# A nanobody against a Dps-family protein

The surface this nanobody covers is mostly helical, with a row of acidic side chains running beside an exposed hydrophobic patch. It belongs to a DNA-binding ferritin-like protein (Dps family) from Micromonosporaceae.

Target sequence: MGIQDIVEGKKQWRAHVARVKALPPDYQIVYKEMQKYLFKVGPIDLADGRLLPEIVDFFEEGVASGKGVLELIGKDVAAFCDDLIKDTRTYADVYQESISANPGTAEK

Starting nanobody: QVQLQESGGGLVQAGGSLRLSCAASGSDISNNVVGWYRQAPGKQREFVAISFYEALDYAGSVKGRFTISRDNAKNTVYLQMNSLEPEDTAVYYCNVKSSGQAYWGQGTQVTVSA

The two are predicted to dock like this:
Amino acid sequence: MGIQDIVEGKKQWRAHVARVKALPPDYQIVYKEMQKYLFKVGPIDLADGRLLPEIVDFFEEGVASGKGVLELIGKDVAAFCDDLIKDTRTYADVYQESISANPGTAEK
Amino acid sequence: QVQLQESGGGLVQAGGSLRLSCAASGSDISNNVVGWYRQAPGKQREFVAISFYEALDYAGSVKGRFTISRDNAKNTVYLQMNSLEPEDTAVYYCNVKSSGQAYWGQGTQVTVSA
């Protein structure tokens, strides 16, 4: 990791923080609770660097559609987080659990 | 960089059904917000549906009639459209969001005749 990679990483992080601060207050509160939960449960998933920005992508679409944050993700924030990380944390478990049981069922 | 290609559009009578597909290439989209948007002539592009892991969201005008789904093994997103109405006539666009950037397909025409 070179000096340019470190500088670019800090710039990307500041841009990410700015996106979060632009969210409505209810979304910001839930984002912070999700971040705390995800850090506690699985920092490996956060080391990928993609999960938190994708959560903000989803929240921004919820805002654009006029939804409150709990209307978008449900009242159980921890359950929502568990769904997010089950695919990235446990590829082997997800593969065993999902690969042949329900391919092409009516809704995924 | 992800490339998106929609298919499955066409002409259908009111009350009919269509299934749109969006094949993604260049990047795995399993962990991304994906969605469908549509644009009728003379109107702004509007939200139809999004999917993010197990979370789904729909525009009120299509809820109960349209279903977004995905097959991550095929890197493909679907929109099942049932009980189609003439007001659903539009070009439908697949969308993937990544770190605040949006990637769009070229669209597929859906025309619903009375």

Numbering is sequential along each chain and follows no antibody scheme. Nothing here has been tested at the bench: structures and effects on binding are all computed.

At the start, the binder's CDR2 covers the target's Phe58, Phe80 and Leu84. CDR1 hydrogen-bonds to the target's Glu54, while CDR3 meets its Asp57 and Glu61. Each variant is built on, and compared with, the best design so far. Mutations always refer to the binder.

## I29S and S99N

Together, I29S and S99N are predicted to be helpful, and both carry forward. In CDR1, Ile29 has no stable contact, and Ser29 only grazes the target's Arg50. In CDR3, Asn99 keeps the backbone hydrogen bond to the target's Asp57. The gain may be indirect, since the binder's Asn32 and Tyr53 engage the target's Glu54 more fully.

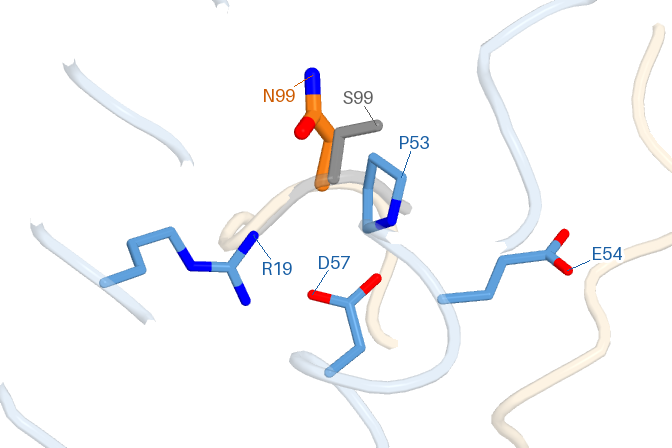
S99N near the target's Arg19, Glu54 and Asp57, with the old side chain gray, the new one orange and target residues blue. The close-ups each come from a single predicted structure, whose polar contacts are dashed; the text goes by what most predictions agree on, which may be fewer bonds.

## F52D and D57G

With F52D and D57G, both in CDR2, predicted affinity falls sharply. No reliable pose emerges. Phe52 normally lies against the target's Glu54, Ile55, Phe58, Phe80 and Leu84, a largely oily site that would poorly accommodate a carboxylate. Glycine at 57 also removes the side chain that pairs with the target's Lys67.

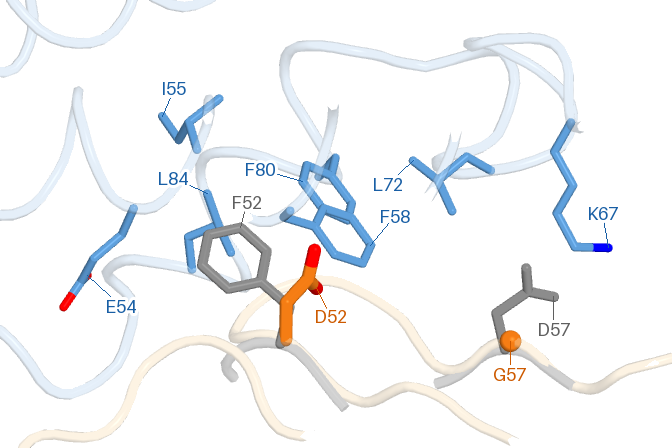
F52D and D57G laid onto the earlier pose, with the target's Ile55, Phe58, Lys67 and Leu84.

## Y53L and N99S

The pair Y53L and N99S is predicted to be harmful. Leu53 still reaches the target's Leu84, but loses tyrosine's packing against Leu51 and Glu54 and cannot hydrogen-bond to the latter. Ser99 keeps its backbone bond, so the visible loss is in CDR2.

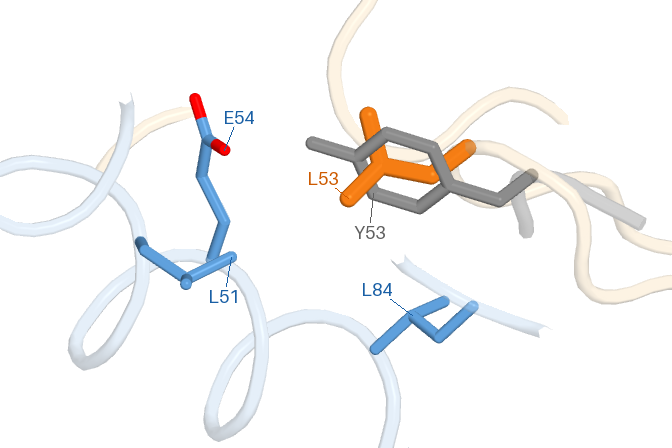
Y53L beside the target's Leu51, Glu54 and Leu84.

## F52R, K97R and N99D

Combining F52R, K97R and N99D brings a large drop in predicted affinity. The complex cannot be modelled with confidence. Arg52 would bring charge into the hydrophobic patch, and Asp99 would sit near the target's acidic Asp57. Arg97 preserves the charge with which Lys97 pairs with the target's Glu60 and Glu61, making it the least obvious suspect.

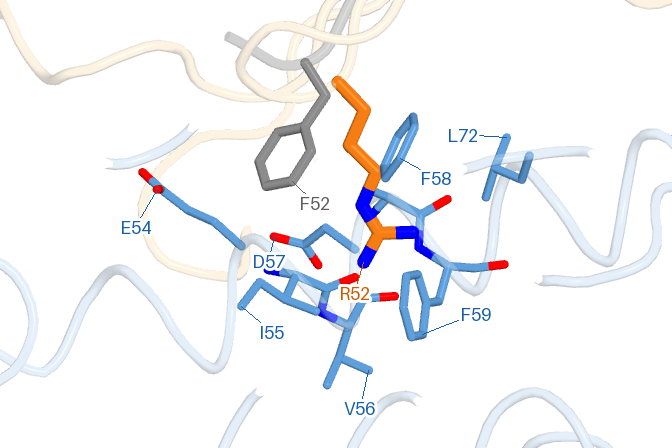
F52R laid onto the earlier pose, among the target's Glu54, Ile55 and Phe58.

## S29I, N99S and Q101L

Predicted affinity falls with S29I, N99S and Q101L. The first two restore starting residues, and position 101 in CDR3 has no lasting contact as glutamine or leucine. The binder's Asn32, Phe47 and Ile50 all lose some packing, plausibly because the earlier gain is undone.

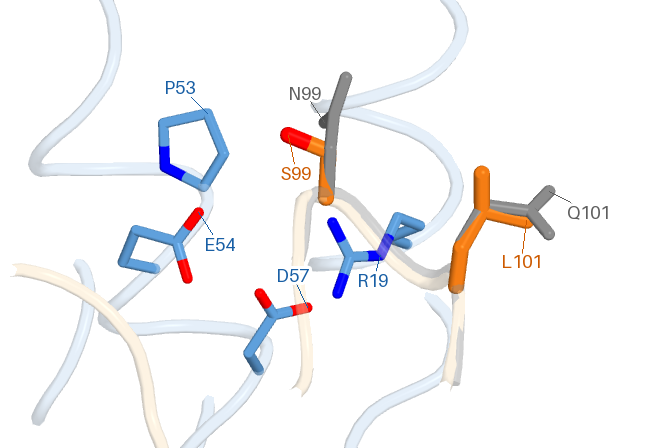
N99S and Q101L, shown with the target's Arg19, Glu54 and Asp57.

## F52M and D57S

F52M with D57S is predicted to be harmful. Methionine keeps most of the hydrophobic contacts but misses the target's Phe80. Ser57 gives up the salt bridge to the target's Lys67 and only brushes Leu72. A flexible hydrophobic chain thus seems enough to hold the pose, though either mutation could explain the decline.

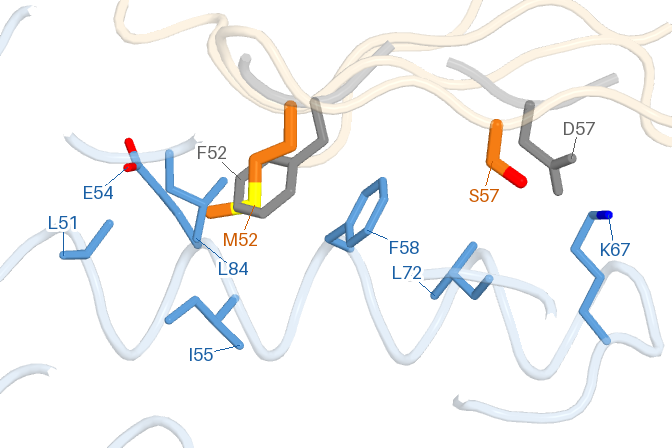
F52M and D57S facing the target's Ile55, Phe58, Lys67 and Leu72.

## S29I, F52Y and N99S

For S29I, F52Y and N99S, predicted affinity falls steeply. The nanobody adopts another pose, with Tyr52 against the target's Trp13 and Phe39 and Ser99 out of contact. This variant is the starting design plus one hydroxyl group, which suggests that the original site of Phe52 lacks room or a polar partner for it.

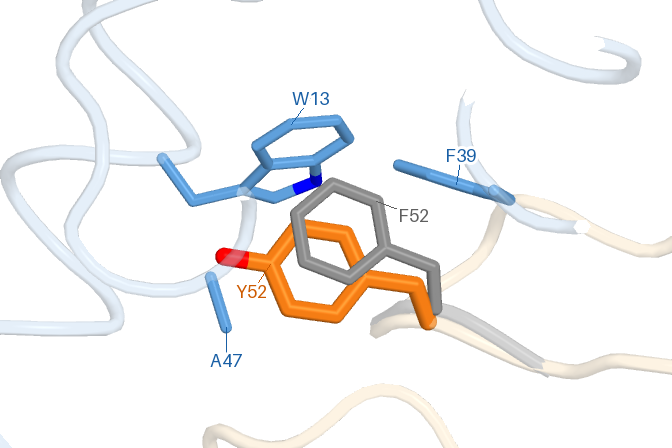
F52Y with the old binder laid onto the new pose, near the target's Trp13 and Phe39.

## S29R and G100D

Introducing S29R and G100D lowers predicted affinity. Arg29 packs against the target's Arg50, bringing two positive charges together. In CDR3, Asp100 gains a salt bridge to the target's Arg19, but now sits as a like charge beside Asp57, where glycine made a backbone hydrogen bond. The repulsions probably outweigh the new pairing.

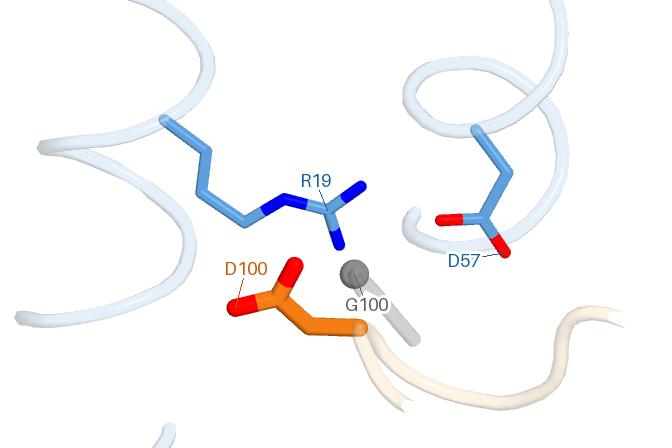
G100D with the target's Arg19 and Asp57.

## S29F and G100N

S29F and G100N are predicted to be very harmful. The pose becomes uncertain, leaving no contacts to explain why. Phe29 adds bulk at the interface's edge, and Asn100 may disturb the backbone shape that lets glycine bond to the target's Asp57.

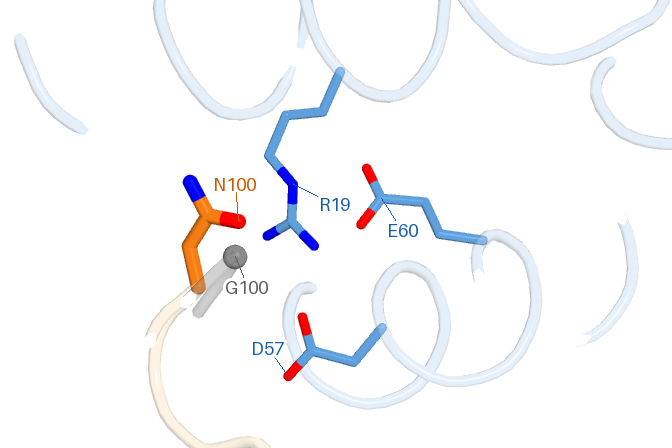
G100N near the target's Arg19, Asp57 and Glu60.

## F52G, Y53T and S98L

With F52G, Y53T and S98L, predicted affinity drops a long way. No dependable pose is found. Two CDR2 rings that cover the target's hydrophobic patch are gone, which probably matters more than replacing Ser98, a CDR3 residue that scarcely reaches the target's Asp57.

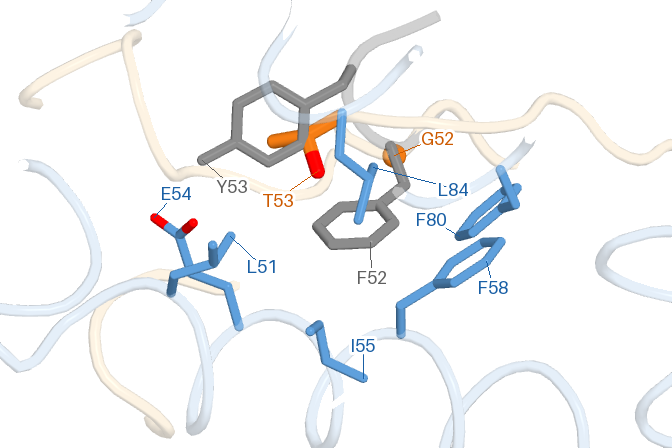
F52G and Y53T laid onto the earlier pose, with the target's Leu51, Phe58, Phe80 and Leu84.

## I50F, Y53K and D57V

Predicted affinity rises with I50F, Y53K and D57V, and this CDR2 trio joins the best design so far. Phe50 keeps isoleucine's contacts with the target's Phe58 and Glu61 and extends to Leu72. Val57 forfeits the salt bridge to the target's Lys67, but still packs against Lys67 and Leu72 and adds Phe58. Lys53 trades its predecessor's hydrogen bond for a salt bridge to the target's Asp45, while staying on Leu84. Broader hydrophobic cover and better charge matching may both contribute.

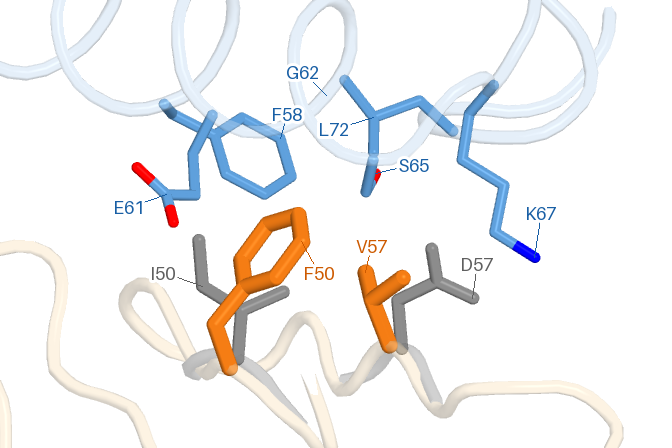
I50F and D57V around the target's Phe58, Glu61, Lys67 and Leu72.

## Y58K and K97R

Y58K paired with K97R is predicted to be strongly harmful. The contacts explain little: Arg97 adds a salt bridge to the target's Glu61 alongside that to Glu60, and position 58 in CDR2 makes only glancing contact before or after. Lysine there may be unwelcome near the target's Lys67. The binder's Glu54 also loses its salt bridge to the target's Lys86.

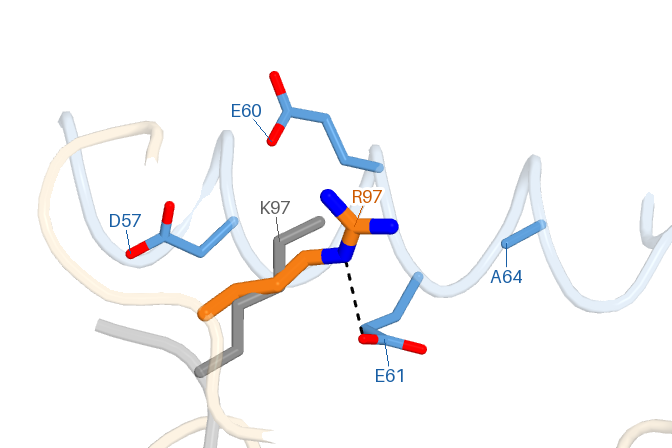
K97R beside the target's Asp57, Glu60 and Glu61.

## E54K and A55I

E54K and A55I together are predicted to be harmless, with no clear gain, and the best design so far stays as it is. Reversing the charge at CDR2 position 54 swaps a salt bridge to the target's Lys86 for one to Asp87. Ile55 touches the target's Phe58 and Phe80, just as alanine does.

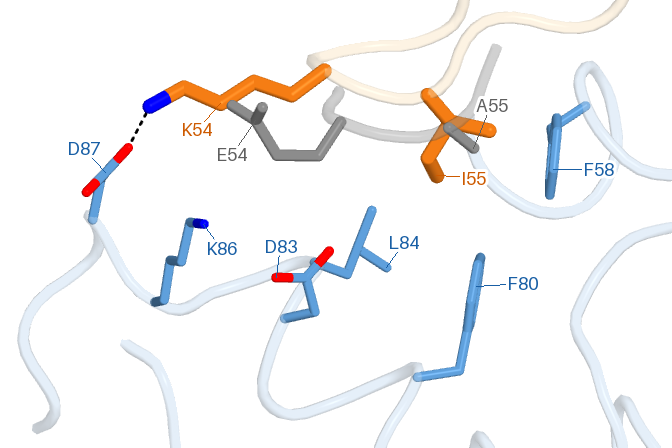
A55I and E54K with the target's Phe58, Phe80, Lys86 and Asp87.

## N31K, N32Y and K97Y

The set N31K, N32Y and K97Y reduces predicted affinity. In CDR1, Lys31 gains a salt bridge to the target's Asp45, while Tyr32 finds no stable partner. Tyr97 packs along the acidic row but replaces the salt bridge to the target's Glu60 with a hydrogen bond. Losing positive charge there is a plausible cost.

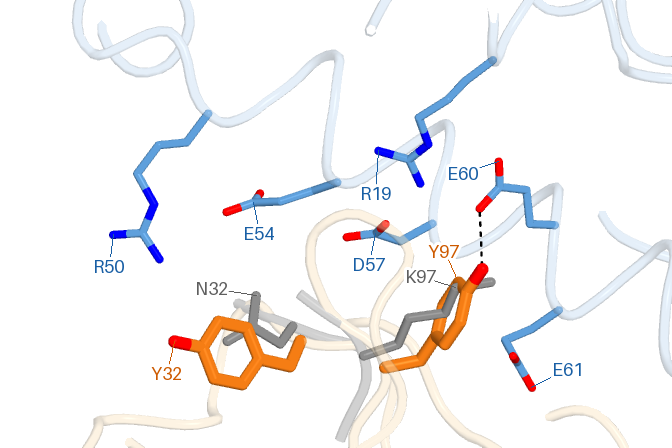
K97Y and N32Y near the target's Glu54, Asp57, Glu60 and Glu61.

## F50Y, K53A and S98G

Making F50Y, K53A and S98G is predicted to be harmful. Tyr50 hydrogen-bonds to the target's Ser65 but leaves Leu72, and Ala53 loses the salt bridge to the target's Asp45. Gly98, like serine, hardly makes contact. The new hydrogen bond apparently does not repay the losses.

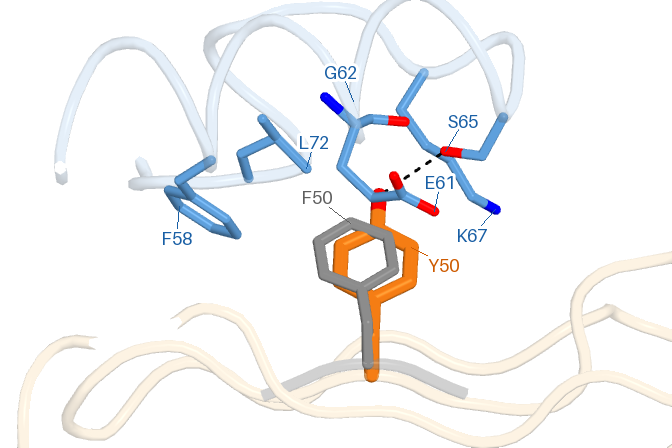
F50Y among the target's Phe58, Glu61, Ser65 and Leu72.

## F50L, S98K and G100Y

Predicted affinity is much lower with F50L, S98K and G100Y. Leu50 falls short of the target's Leu72, and Lys98 finds no partner. Tyr100 rests on the target's Pro53, but positions 99 and 100 both lose their backbone hydrogen bonds to the target's Asp57, which likely loosens CDR3.

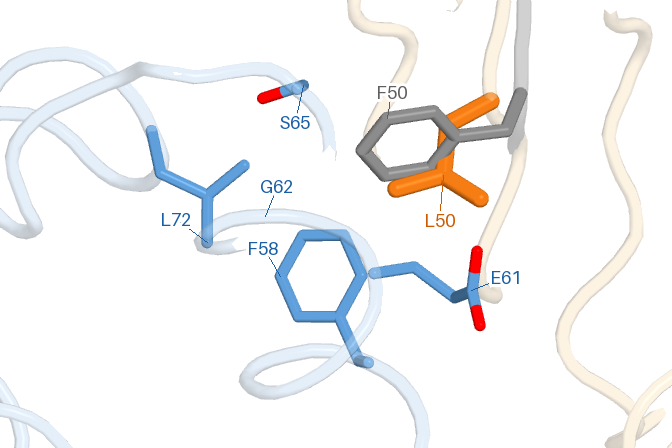
F50L facing the target's Phe58, Glu61 and Leu72.

## Y58W and G100Y

Y58W alongside G100Y also causes a large fall in predicted affinity. Trp58, like tyrosine, only skims the target's Lys67. Tyr100 again meets the target's Pro53, and both backbone bonds to Asp57 again disappear. The repeat points to G100Y, although it is never tested alone.

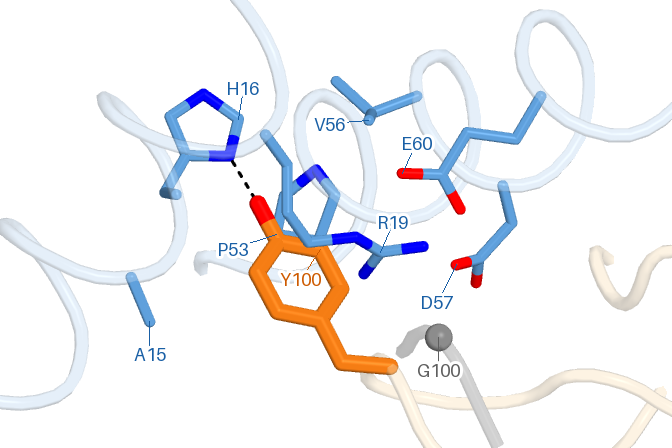
G100Y with the target's Arg19, Pro53 and Asp57.

## A55I and K97R

The combination of A55I and K97R is predicted to be helpful, and becomes the best design so far. Ile55 puts a larger hydrophobic group against the target's Phe58 and Phe80. Arg97, with its broad guanidinium group, forms salt bridges to both Glu60 and Glu61 of the target. The binder's Asn32 also gains hydrogen bonds to the target's Asp57 and the backbone of its Glu54. In hindsight, the partners of K97R probably caused the earlier losses.

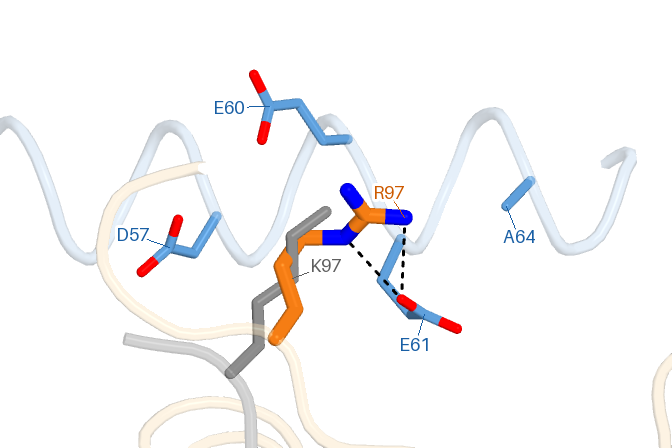
K97R against the target's Asp57, Glu60 and Glu61.

## V33E and N99E

With V33E and N99E, predicted affinity falls heavily. In CDR1, Val33 packs against the target's Asp57, Phe58 and Glu61, whereas Glu33 keeps only Glu61, a like charge. Glu99 retains its backbone bond but adds more negative charge near the acidic row, and the binder's Asn32 loses its contacts. Repulsion is the likely cause.

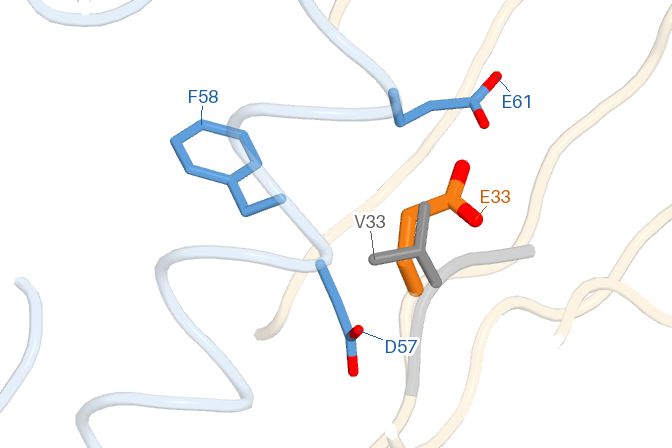
V33E beside the target's Asp57, Phe58 and Glu61.

## The final design

The best design overall carries I29S, I50F, Y53K, A55I, D57V, K97R and S99N. Its predicted affinity is far above that of the start, and its interface is modelled with confidence.

Final sequence: QVQLQESGGGLVQAGGSLRLSCAASGSDSSNNVVGWYRQAPGKQREFVAFSFKEILVYAGSVKGRFTISRDNAKNTVYLQMNSLEPEDTAVYYCNVRSNGQAYWGQGTQVTVSA

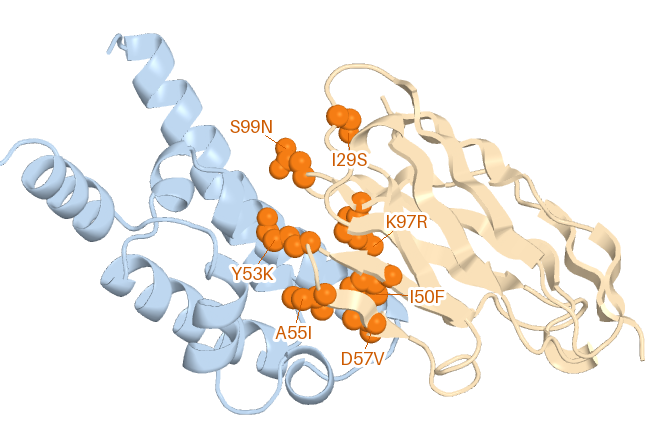
The whole final complex, with the target pale blue, the binder pale orange and side chains that differ from the start as orange spheres.

## What this target wants

The predictions favor a hydrophobic CDR2 over the target's Phe58, Leu72, Phe80 and Leu84. Phenylalanine suits binder positions 50 and 52, with isoleucine at 55 and valine at 57. Every variant replacing Phe52 fares worse, especially those with a charge, a hydroxyl or no side chain there.

Along the target's acidic row, the predictions favor positive or neutral polar partners. Arg97 pairs with the target's Glu60 and Glu61, and Lys53 ends up paired with its Glu54. The binder's Asn32, Tyr37 and Asn95 add hydrogen bonds, while Val33 supplies compact packing. Asn99 and Gly100 hold the target's Asp57 through backbone hydrogen bonds, so position 100 is best left as glycine.

The modelled results argue against acidic residues at binder positions 33, 99 and 100, bulk at 29 or 100, and lysine at 58. Because the mutations come in groups, these preferences are inferences from patterns across variants.